Mutating a nanobody against a Clostridium PepSY domain-containing protein

The surface this nanobody covers on its target, a PepSY domain-containing protein from Clostridium, is mostly beta strand with a few adjoining loop residues. It is rich in aspartate and glutamate, with some lysines and nonpolar side chains among them.

Target sequence: MNNKQTPIRNIGGATEEQGKIISVDQAKEIALKHANLTSDQVTFGKSELDFDDGIQKYYIEFYYNNREHSFEIDANTGKVLANEKD

Starting nanobody: QVQLQESGGGLVQAGGSLRLSCAASGTIRNFNYMGWYRQAPGKEREFVATIFRSGSAYYADSVKGRFTISRDNAKNTVYLQMNSLKPEDTAVYYCAVNLFGGGPGKIRKRYWGQGTQVTVSS

Co-folded model of the target and the binder:
Amino acid sequence: MNNKQTPIRNIGGATEEQGKIISVDQAKEIALKHANLTSDQVTFGKSELDFDDGIQKYYIEFYYNNREHSFEIDANTGKVLANEKD
Amino acid sequence: QVQLQESGGGLVQAGGSLRLSCAASGTIRNFNYMGWYRQAPGKEREFVATIFRSGSAYYADSVKGRFTISRDNAKNTVYLQMNSLKPEDTAVYYCAVNLFGGGPGKIRKRYWGQGTQVTVSS
């Protein structure tokens, strides 16, 4: 029984952890991978960490070819919760 | 731009079940997530459940295992199945939807329904 927090080595997306979140840089990489882009192809805009409704999540925004890409990413697991291309 | 209409509330005995529905209408249809909140008299509105476009669902600890959120994309409708209801679940339940933000200041545009009363008697 492991009701204690368990450390997780995060390499590109957290799968489980208590009290630790992925970094903003890891969230940006997740967003880029989801869009099949690299950091040198985009210009990052707003990057925010929010705690809302019991969930820590990142809002990541970048621009590619005059299109805005927006992502909400679970800060604990790295899962893409929503994304939109403008 | 968005009108939310909740339904399905009512009076139910402890241990019973209710299913809430919230239909979204209007010109805006690009919600990144839809959710349910509740407010008991004299208390602050609190989070109950949310479901993201990805299908991921999140619940307040107090309702995990008893409540299930789902959505019907064709009807633009979110549901809350509430089982094993307790008197502590008595509240006005509000539907909420969030637009995905574009550019500064848009990521937290939230629209609220009028609410539907749920009363759980012991």

Numbering is sequential along each chain, with no antibody scheme applied. Every structure and every effect on binding here is a computational prediction, and none is measured.

At the start, the binder's CDR2 lays Phe52 and Tyr58 against target Ile55 and Leu81, while Phe100 in CDR3 rests on target Ser70 and the stretch from Ala82 to Glu84. Framework residues Tyr37 and Phe47 meet target Asp53. Each candidate is made from the best design so far, the incumbent, and compared with it.

1. Arg110→Asn replaces a binder CDR3 arginine that forms salt bridges with target Asp52 and Asp53. For this variant, the prediction is a loss of affinity. It cannot be placed on the target reliably, so its contacts are unknown, but a short, neutral amide is presumably a poor substitute for a positive charge beside these carboxylates. The starting design remains the incumbent.

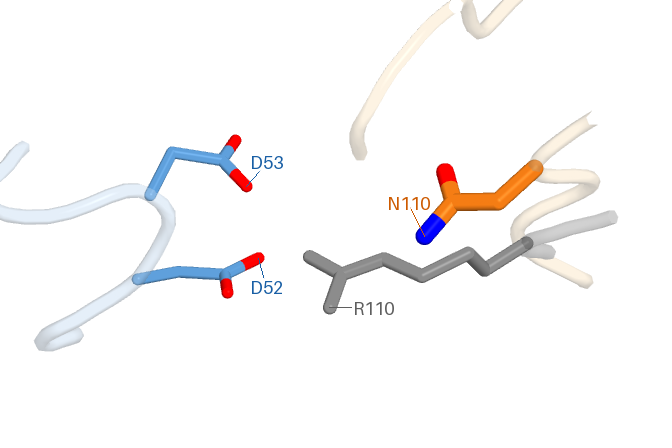
Arg110→Asn, with the old side chain in gray, the new one in orange, and target Asp52 and Asp53 in blue. These views use one predicted model apiece and draw its polar contacts as dashes; the text goes by what most predictions agree on, which may be fewer bonds.

2. Phe100→Arg changes the CDR3 ring that lies against target Ser70, Ala82, Asn83 and Glu84. The variant is predicted to bind about as strongly as the incumbent. Its geometry is uncertain, though a long, positive side chain near target Glu84 might make up for lost aromatic packing. The mutation is not carried forward.

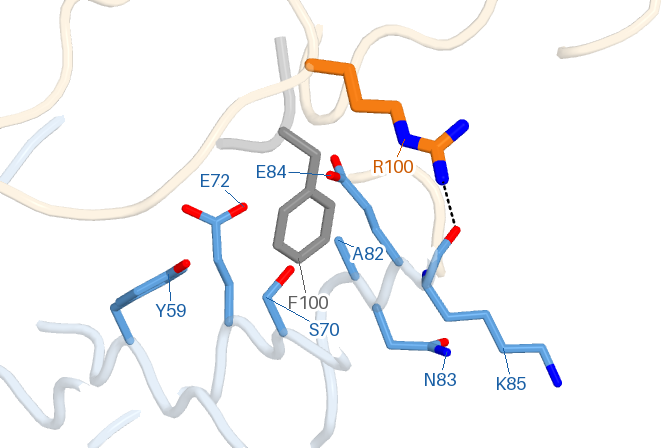
Phe100→Arg, shown with target residues including Ser70, Ala82, Asn83 and Glu84.

3. Arg108→Pro alters a CDR3 residue that only grazes target Glu48. The change is predicted to hurt binding, so arginine stays. There is no dependable model of the complex, and so faint a contact hardly explains the loss. Proline may restrict the loop's backbone, and removing a positive charge may weaken attraction to the acidic surface.

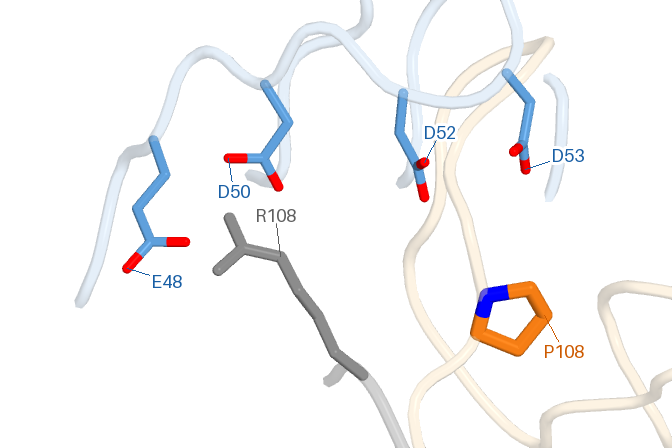
Arg108→Pro laid onto the earlier design's pose, with target Glu48, Asp50, Asp52 and Asp53.

4. Tyr33→Trp enlarges a CDR1 ring in marginal contact with target Asp52, Asp53, Lys57 and Glu72. If tryptophan is introduced, the computed verdict for binding is essentially no change. Where the new ring sits is unresolved, but extra aromatic surface plausibly offers little to such charged neighbours. The incumbent keeps its tyrosine.

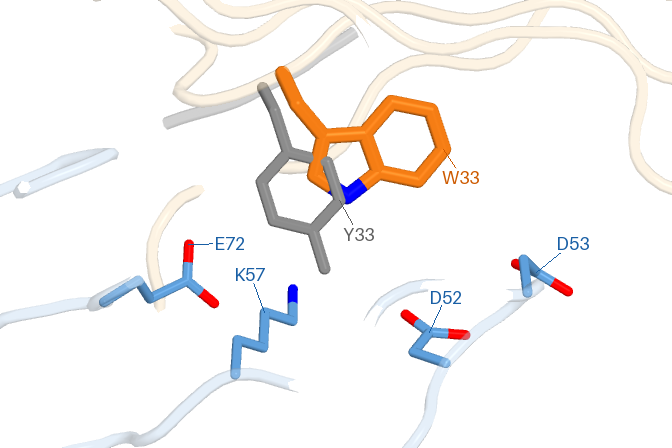
Tyr33→Trp beside target Asp52, Asp53, Lys57 and Glu72.

5. Arg53→Leu swaps out a CDR2 arginine that just brushes target Leu81 and Asn83. Honestly, this mutant looks like an improvement in predicted binding, and it becomes the incumbent. Leu53 packs against target Ala82. Elsewhere, binder Arg29 gains a salt bridge to target Glu84 and binder Phe100 reaches target Glu72, although binder Arg108 now lies near the like charge of target Lys57. A compact nonpolar side chain probably suits this spot and lets the neighbouring loops settle.

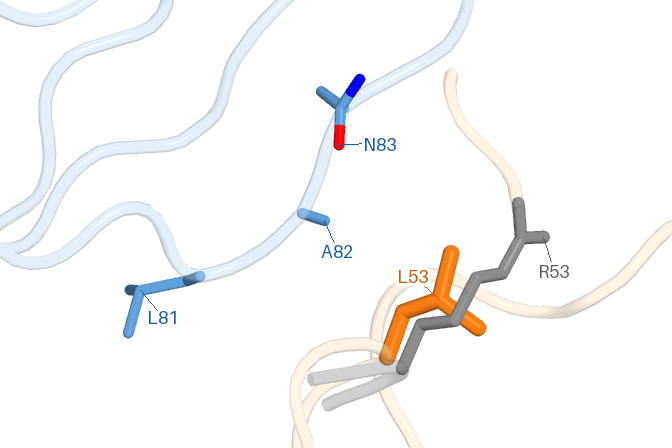
Arg53→Leu with target Leu81, Ala82 and Asn83.

6. Asn32→Tyr replaces a CDR1 amide that hydrogen-bonds to target Glu72. Predicted affinity drops, and Asn32 is retained. No trustworthy bound arrangement emerges. Tyrosine can also donate a hydrogen bond, but its hydroxyl sits much farther from the backbone, so it may overshoot the glutamate or crowd the interface.

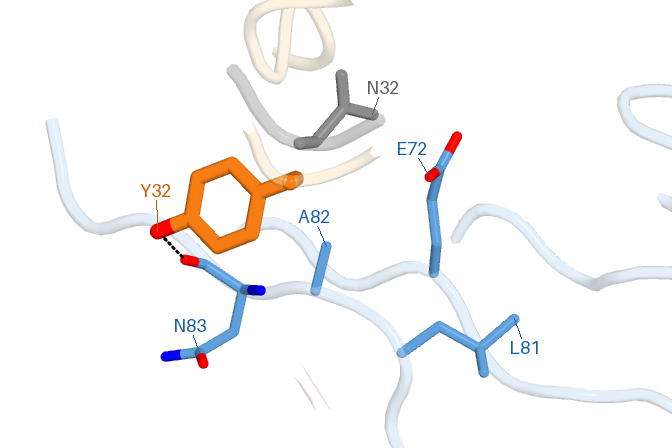
Asn32→Tyr near target Glu72, Leu81, Ala82 and Asn83.

7. Tyr58→Gln changes a CDR2 residue that rests on target Ile55 and Leu81 and hydrogen-bonds to target Asp74. The variant is expected to bind far less strongly and is set aside. Its contacts cannot be assigned with confidence. Glutamine can still form hydrogen bonds, but it likely cannot cover the nonpolar patch and reach the aspartate as tyrosine does.

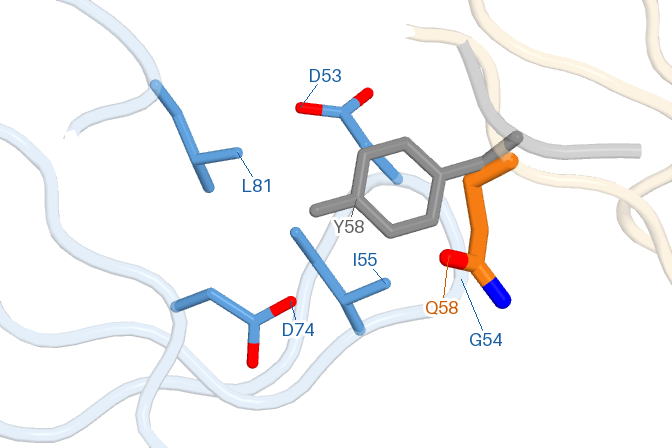
Tyr58→Gln with target Asp53, Gly54, Ile55, Asp74 and Leu81.

8. Phe52→Tyr adds a hydroxyl to the CDR2 ring that now packs against target Ile55, Lys57 and Leu81. The change hurts modelled binding, so phenylalanine stays. Tyr52 still meets Ile55 and Leu81, and its contact with Lys57 becomes a hydrogen bond. That bond may not repay the cost of taking a hydroxyl out of water, a reminder that a new polar contact is not automatically a gain.

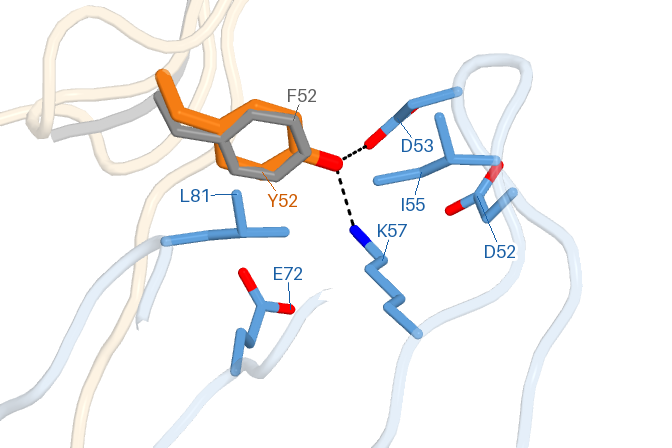
Phe52→Tyr among target residues including Ile55, Lys57 and Leu81.

9. Phe100→Asn replaces the CDR3 ring, which in this incumbent touches target Tyr59, Glu72, Ala82, Asn83 and Glu84. If asparagine goes in, the predicted verdict is impaired binding, and the incumbent stands. The variant has no reliable placement. Since arginine is tolerated here in the starting design, the trouble is probably asparagine's small size more than its polarity.

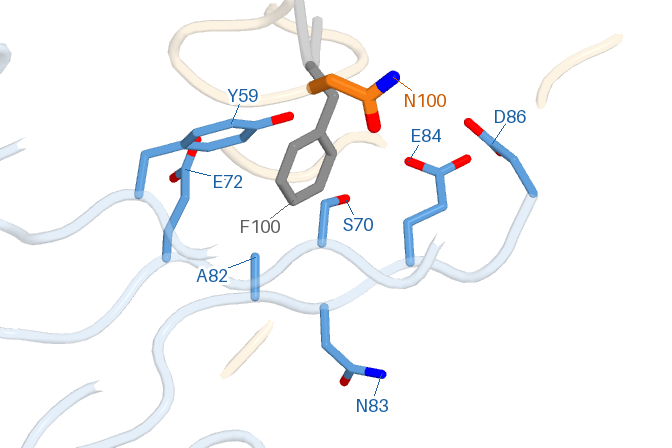
Phe100→Asn with target residues including Tyr59, Glu72, Ala82, Asn83 and Glu84.

10. Leu53→Asn puts a polar side chain of similar size at the CDR2 position that contacts target Ala82. Going by the prediction, this mutant looks like a step backward. Asn53 still lies against Ala82, but the salt bridge from binder Arg29 to target Glu84 disappears. This suggests that leucine's nonpolar character matters beyond merely reaching the alanine, and Leu53 is kept.

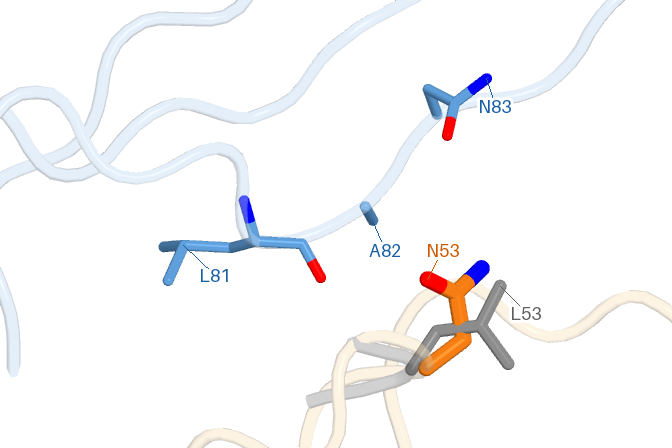
Leu53→Asn alongside target Leu81, Ala82 and Asn83.

11. Phe100→Ile puts a branched aliphatic residue in place of the CDR3 ring spanning target Tyr59, Glu72 and Ala82 through Glu84. The result is a predicted affinity loss, so Phe100 stays. Of those partners, Ile100 holds only Glu84, while binder Tyr33 takes over from binder Tyr37 in packing against target Asp53. Hydrophobicity alone seems insufficient at position 100, where phenylalanine and arginine have a reach that isoleucine and asparagine lack.

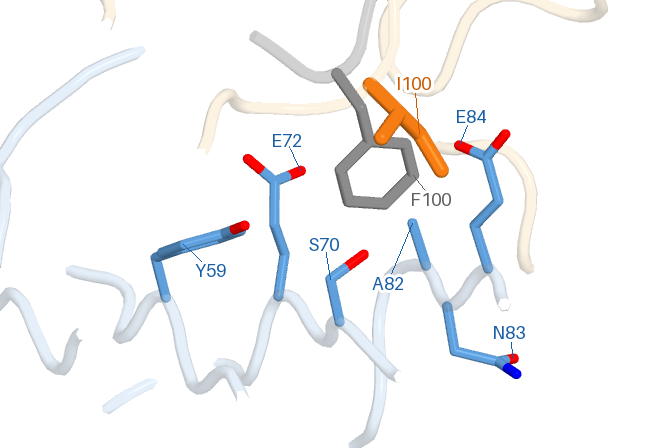
Phe100→Ile with target Tyr59, Ser70, Glu72, Ala82, Asn83 and Glu84.

12. Arg108→Phe changes a CDR3 arginine that, in the current incumbent, forms salt bridges with target Asp50 and Glu72 while sitting close to target Lys57. The variant is predicted to bind much less strongly and is dropped. Its bound position is unclear. Any relief from repulsion by the lysine is probably outweighed by losing the salt bridges and setting a nonpolar ring among charged groups.

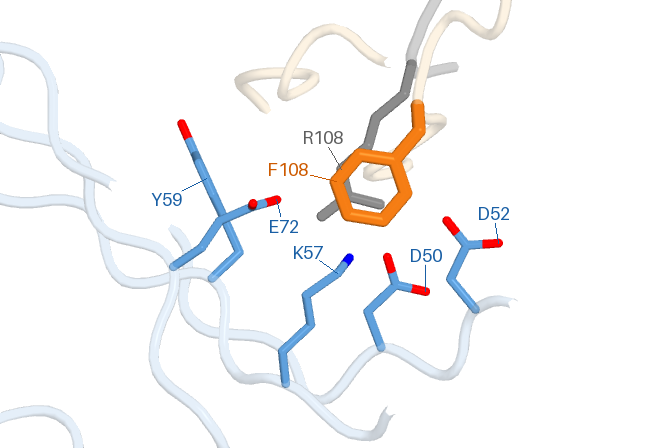
Arg108→Phe laid onto the earlier design's pose, with target Asp50, Asp52, Lys57, Tyr59 and Glu72.

13. Tyr33→Arg replaces the CDR1 tyrosine, which now hydrogen-bonds to target Asp53. The change greatly helps predicted binding, and this candidate becomes the incumbent, with Leu53 carried along. Arg33 forms salt bridges with target Asp52 and Asp53. It also sits near the positive charge of target Lys57, while binder Arg108 no longer does. Given that tryptophan makes little difference here, charge pairing is a likelier explanation than bulk.

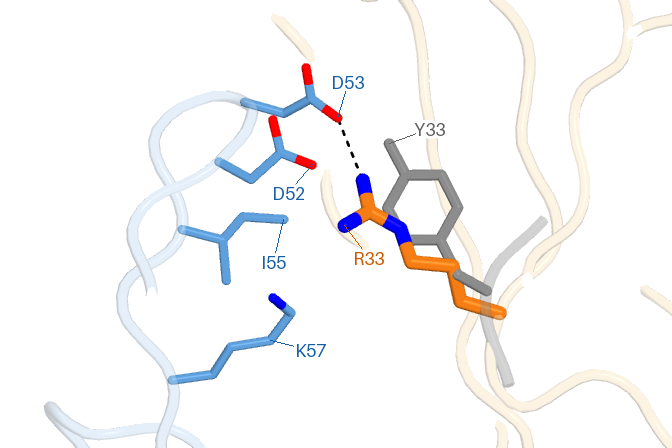
Tyr33→Arg with target Asp52, Asp53, Ile55 and Lys57.

14. Tyr58→Met puts a flexible nonpolar chain where the CDR2 tyrosine covers target Ile55 and Leu81 and hydrogen-bonds to target Asp74. With methionine in place, the computed verdict for binding is severe impairment, so Tyr58 remains. The complex is too uncertain to read contacts from. With both glutamine and methionine faring badly, the site appears to want a flat ring and a polar tip together.

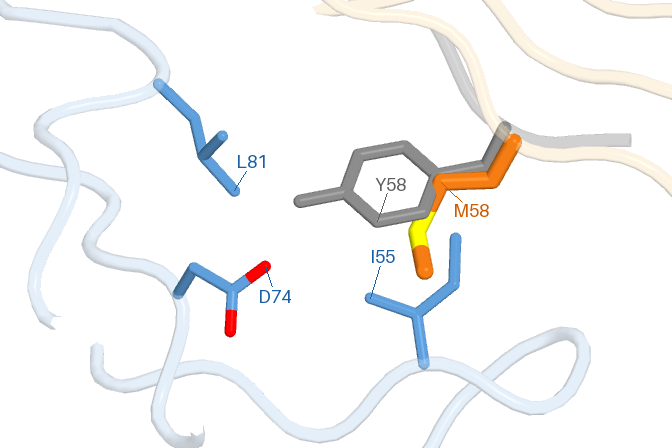
Tyr58→Met beside target Ile55, Asp74 and Leu81.

15. Thr50→Ser removes a methyl group from a CDR2 residue in glancing contact with target Ile55. Honestly, the mutant looks like a step backward in modelled binding, and it is not kept. Ser50 touches Ile55 just as lightly, while over in CDR3 the backbone of Gly103 loses its hydrogen bond to target Glu68. The local contacts do not explain this result.

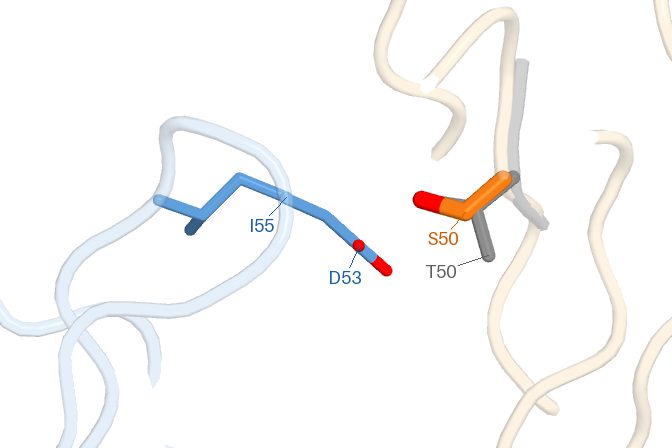
Thr50→Ser with target Asp53 and Ile55.

16. Ser54→Val changes a CDR2 serine that sits against target Leu81 and hydrogen-bonds to its backbone through both main chain and side chain. Predicted affinity falls, leaving the incumbent in place. Val54 keeps the packing but loses the hydrogen bonds. Also gone are the contacts of binder Arg29, Phe52 and Leu53 with target Glu84, Lys57 and Ala82, respectively. The small hydroxyl side chain probably pins CDR2 to the target strand and so positions its neighbours.

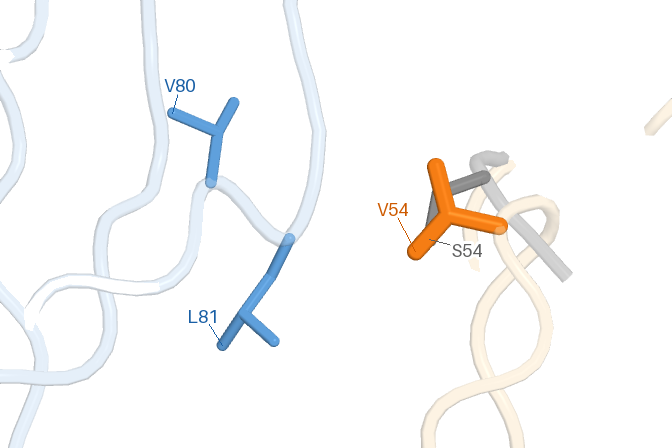
Ser54→Val next to target Val80 and Leu81.

17. Phe52→Ile replaces the CDR2 ring that lies on target Lys57 and Leu81 in this incumbent. The variant is expected to bind far less strongly and is discarded. Ile52 retains only Leu81, and the nanobody shifts on the target. Binder Arg33 trades target Asp52 for Glu72 and binder Phe47 picks up target Gly54, while binder Arg29 and Asn32 lose their links to target Glu84 and Glu72, respectively. Taken with the tyrosine result, this suggests that a plain phenyl ring helps seat the whole binder.

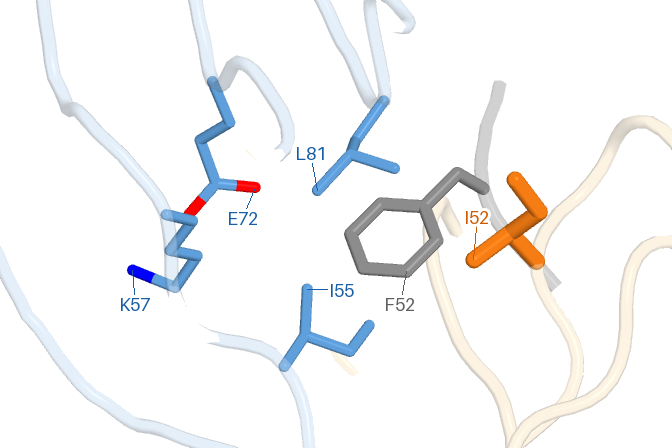
Phe52→Ile with target Ile55, Lys57, Glu72 and Leu81.

18. Gly102→Arg adds a side chain at a CDR3 position that scarcely reaches target Glu68. The change is predicted to help binding, and the candidate becomes the incumbent. Arg102 forms a salt bridge with target Glu84 and lies against target Asp86, while binder Arg108 gains packing against target Tyr59. The likely benefit is that a long, positive side chain engages acidic residues beyond glycine's reach.

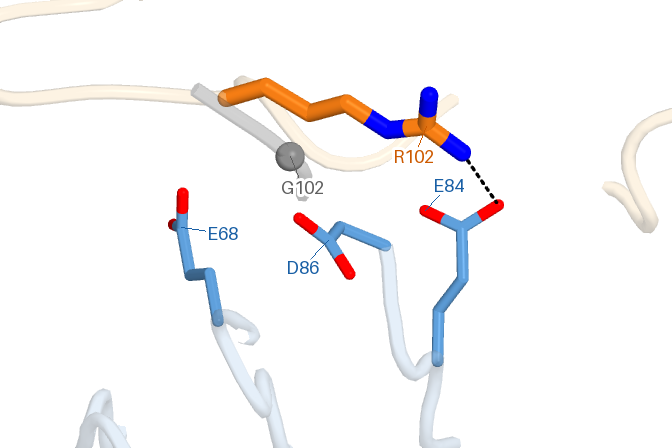
Gly102→Arg with target Glu68, Glu84 and Asp86.

The best design overall is Tyr33→Arg/Arg53→Leu/Gly102→Arg. It is predicted to bind far better than the starting nanobody, and its interface is modelled with confidence.

Final sequence: QVQLQESGGGLVQAGGSLRLSCAASGTIRNFNRMGWYRQAPGKEREFVATIFLSGSAYYADSVKGRFTISRDNAKNTVYLQMNSLKPEDTAVYYCAVNLFGRGPGKIRKRYWGQGTQVTVSS

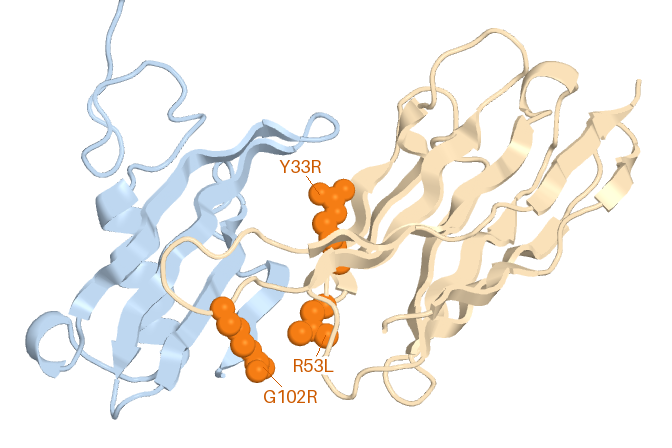
The whole final complex, with the target in pale blue, the binder in pale orange and the side chains of Tyr33→Arg/Arg53→Leu/Gly102→Arg as orange spheres.

So what does this target want from a binder? The predictions favor long, positive side chains facing its acidic groups. In the final model, binder Arg33 pairs with target Asp52 and Asp53, Arg110 with target Asp52, Arg108 with target Glu48 and Asp50, and Arg29 and Arg102 with target Glu84. Placement matters, because arginine brings no gain at binder position 100, and leucine does better than either arginine or asparagine at position 53, beside target Ala82.

The predictions also favor aromatic rings for the packing. Binder Phe52 and Tyr58 cover target Ile55 and Leu81, with the tyrosine also bonding to target Asp74, and binder Phe100 spreads across the strands carrying target Tyr59, Glu72 and Asn83. Small polar residues suit the close approaches, namely binder Ser54 against the backbone of target Leu81 and binder Asn32 at target Glu72. Binder Thr50 is preferred over serine for reasons that remain unclear.

On this computed evidence, the things to avoid in the binder are removing the arginines at 108 and 110, trading the rings at 52, 58 or 100 for smaller side chains, adding a hydroxyl at 52, and putting bulkier residues in place of the hydrogen-bonding ones at 32 and 54.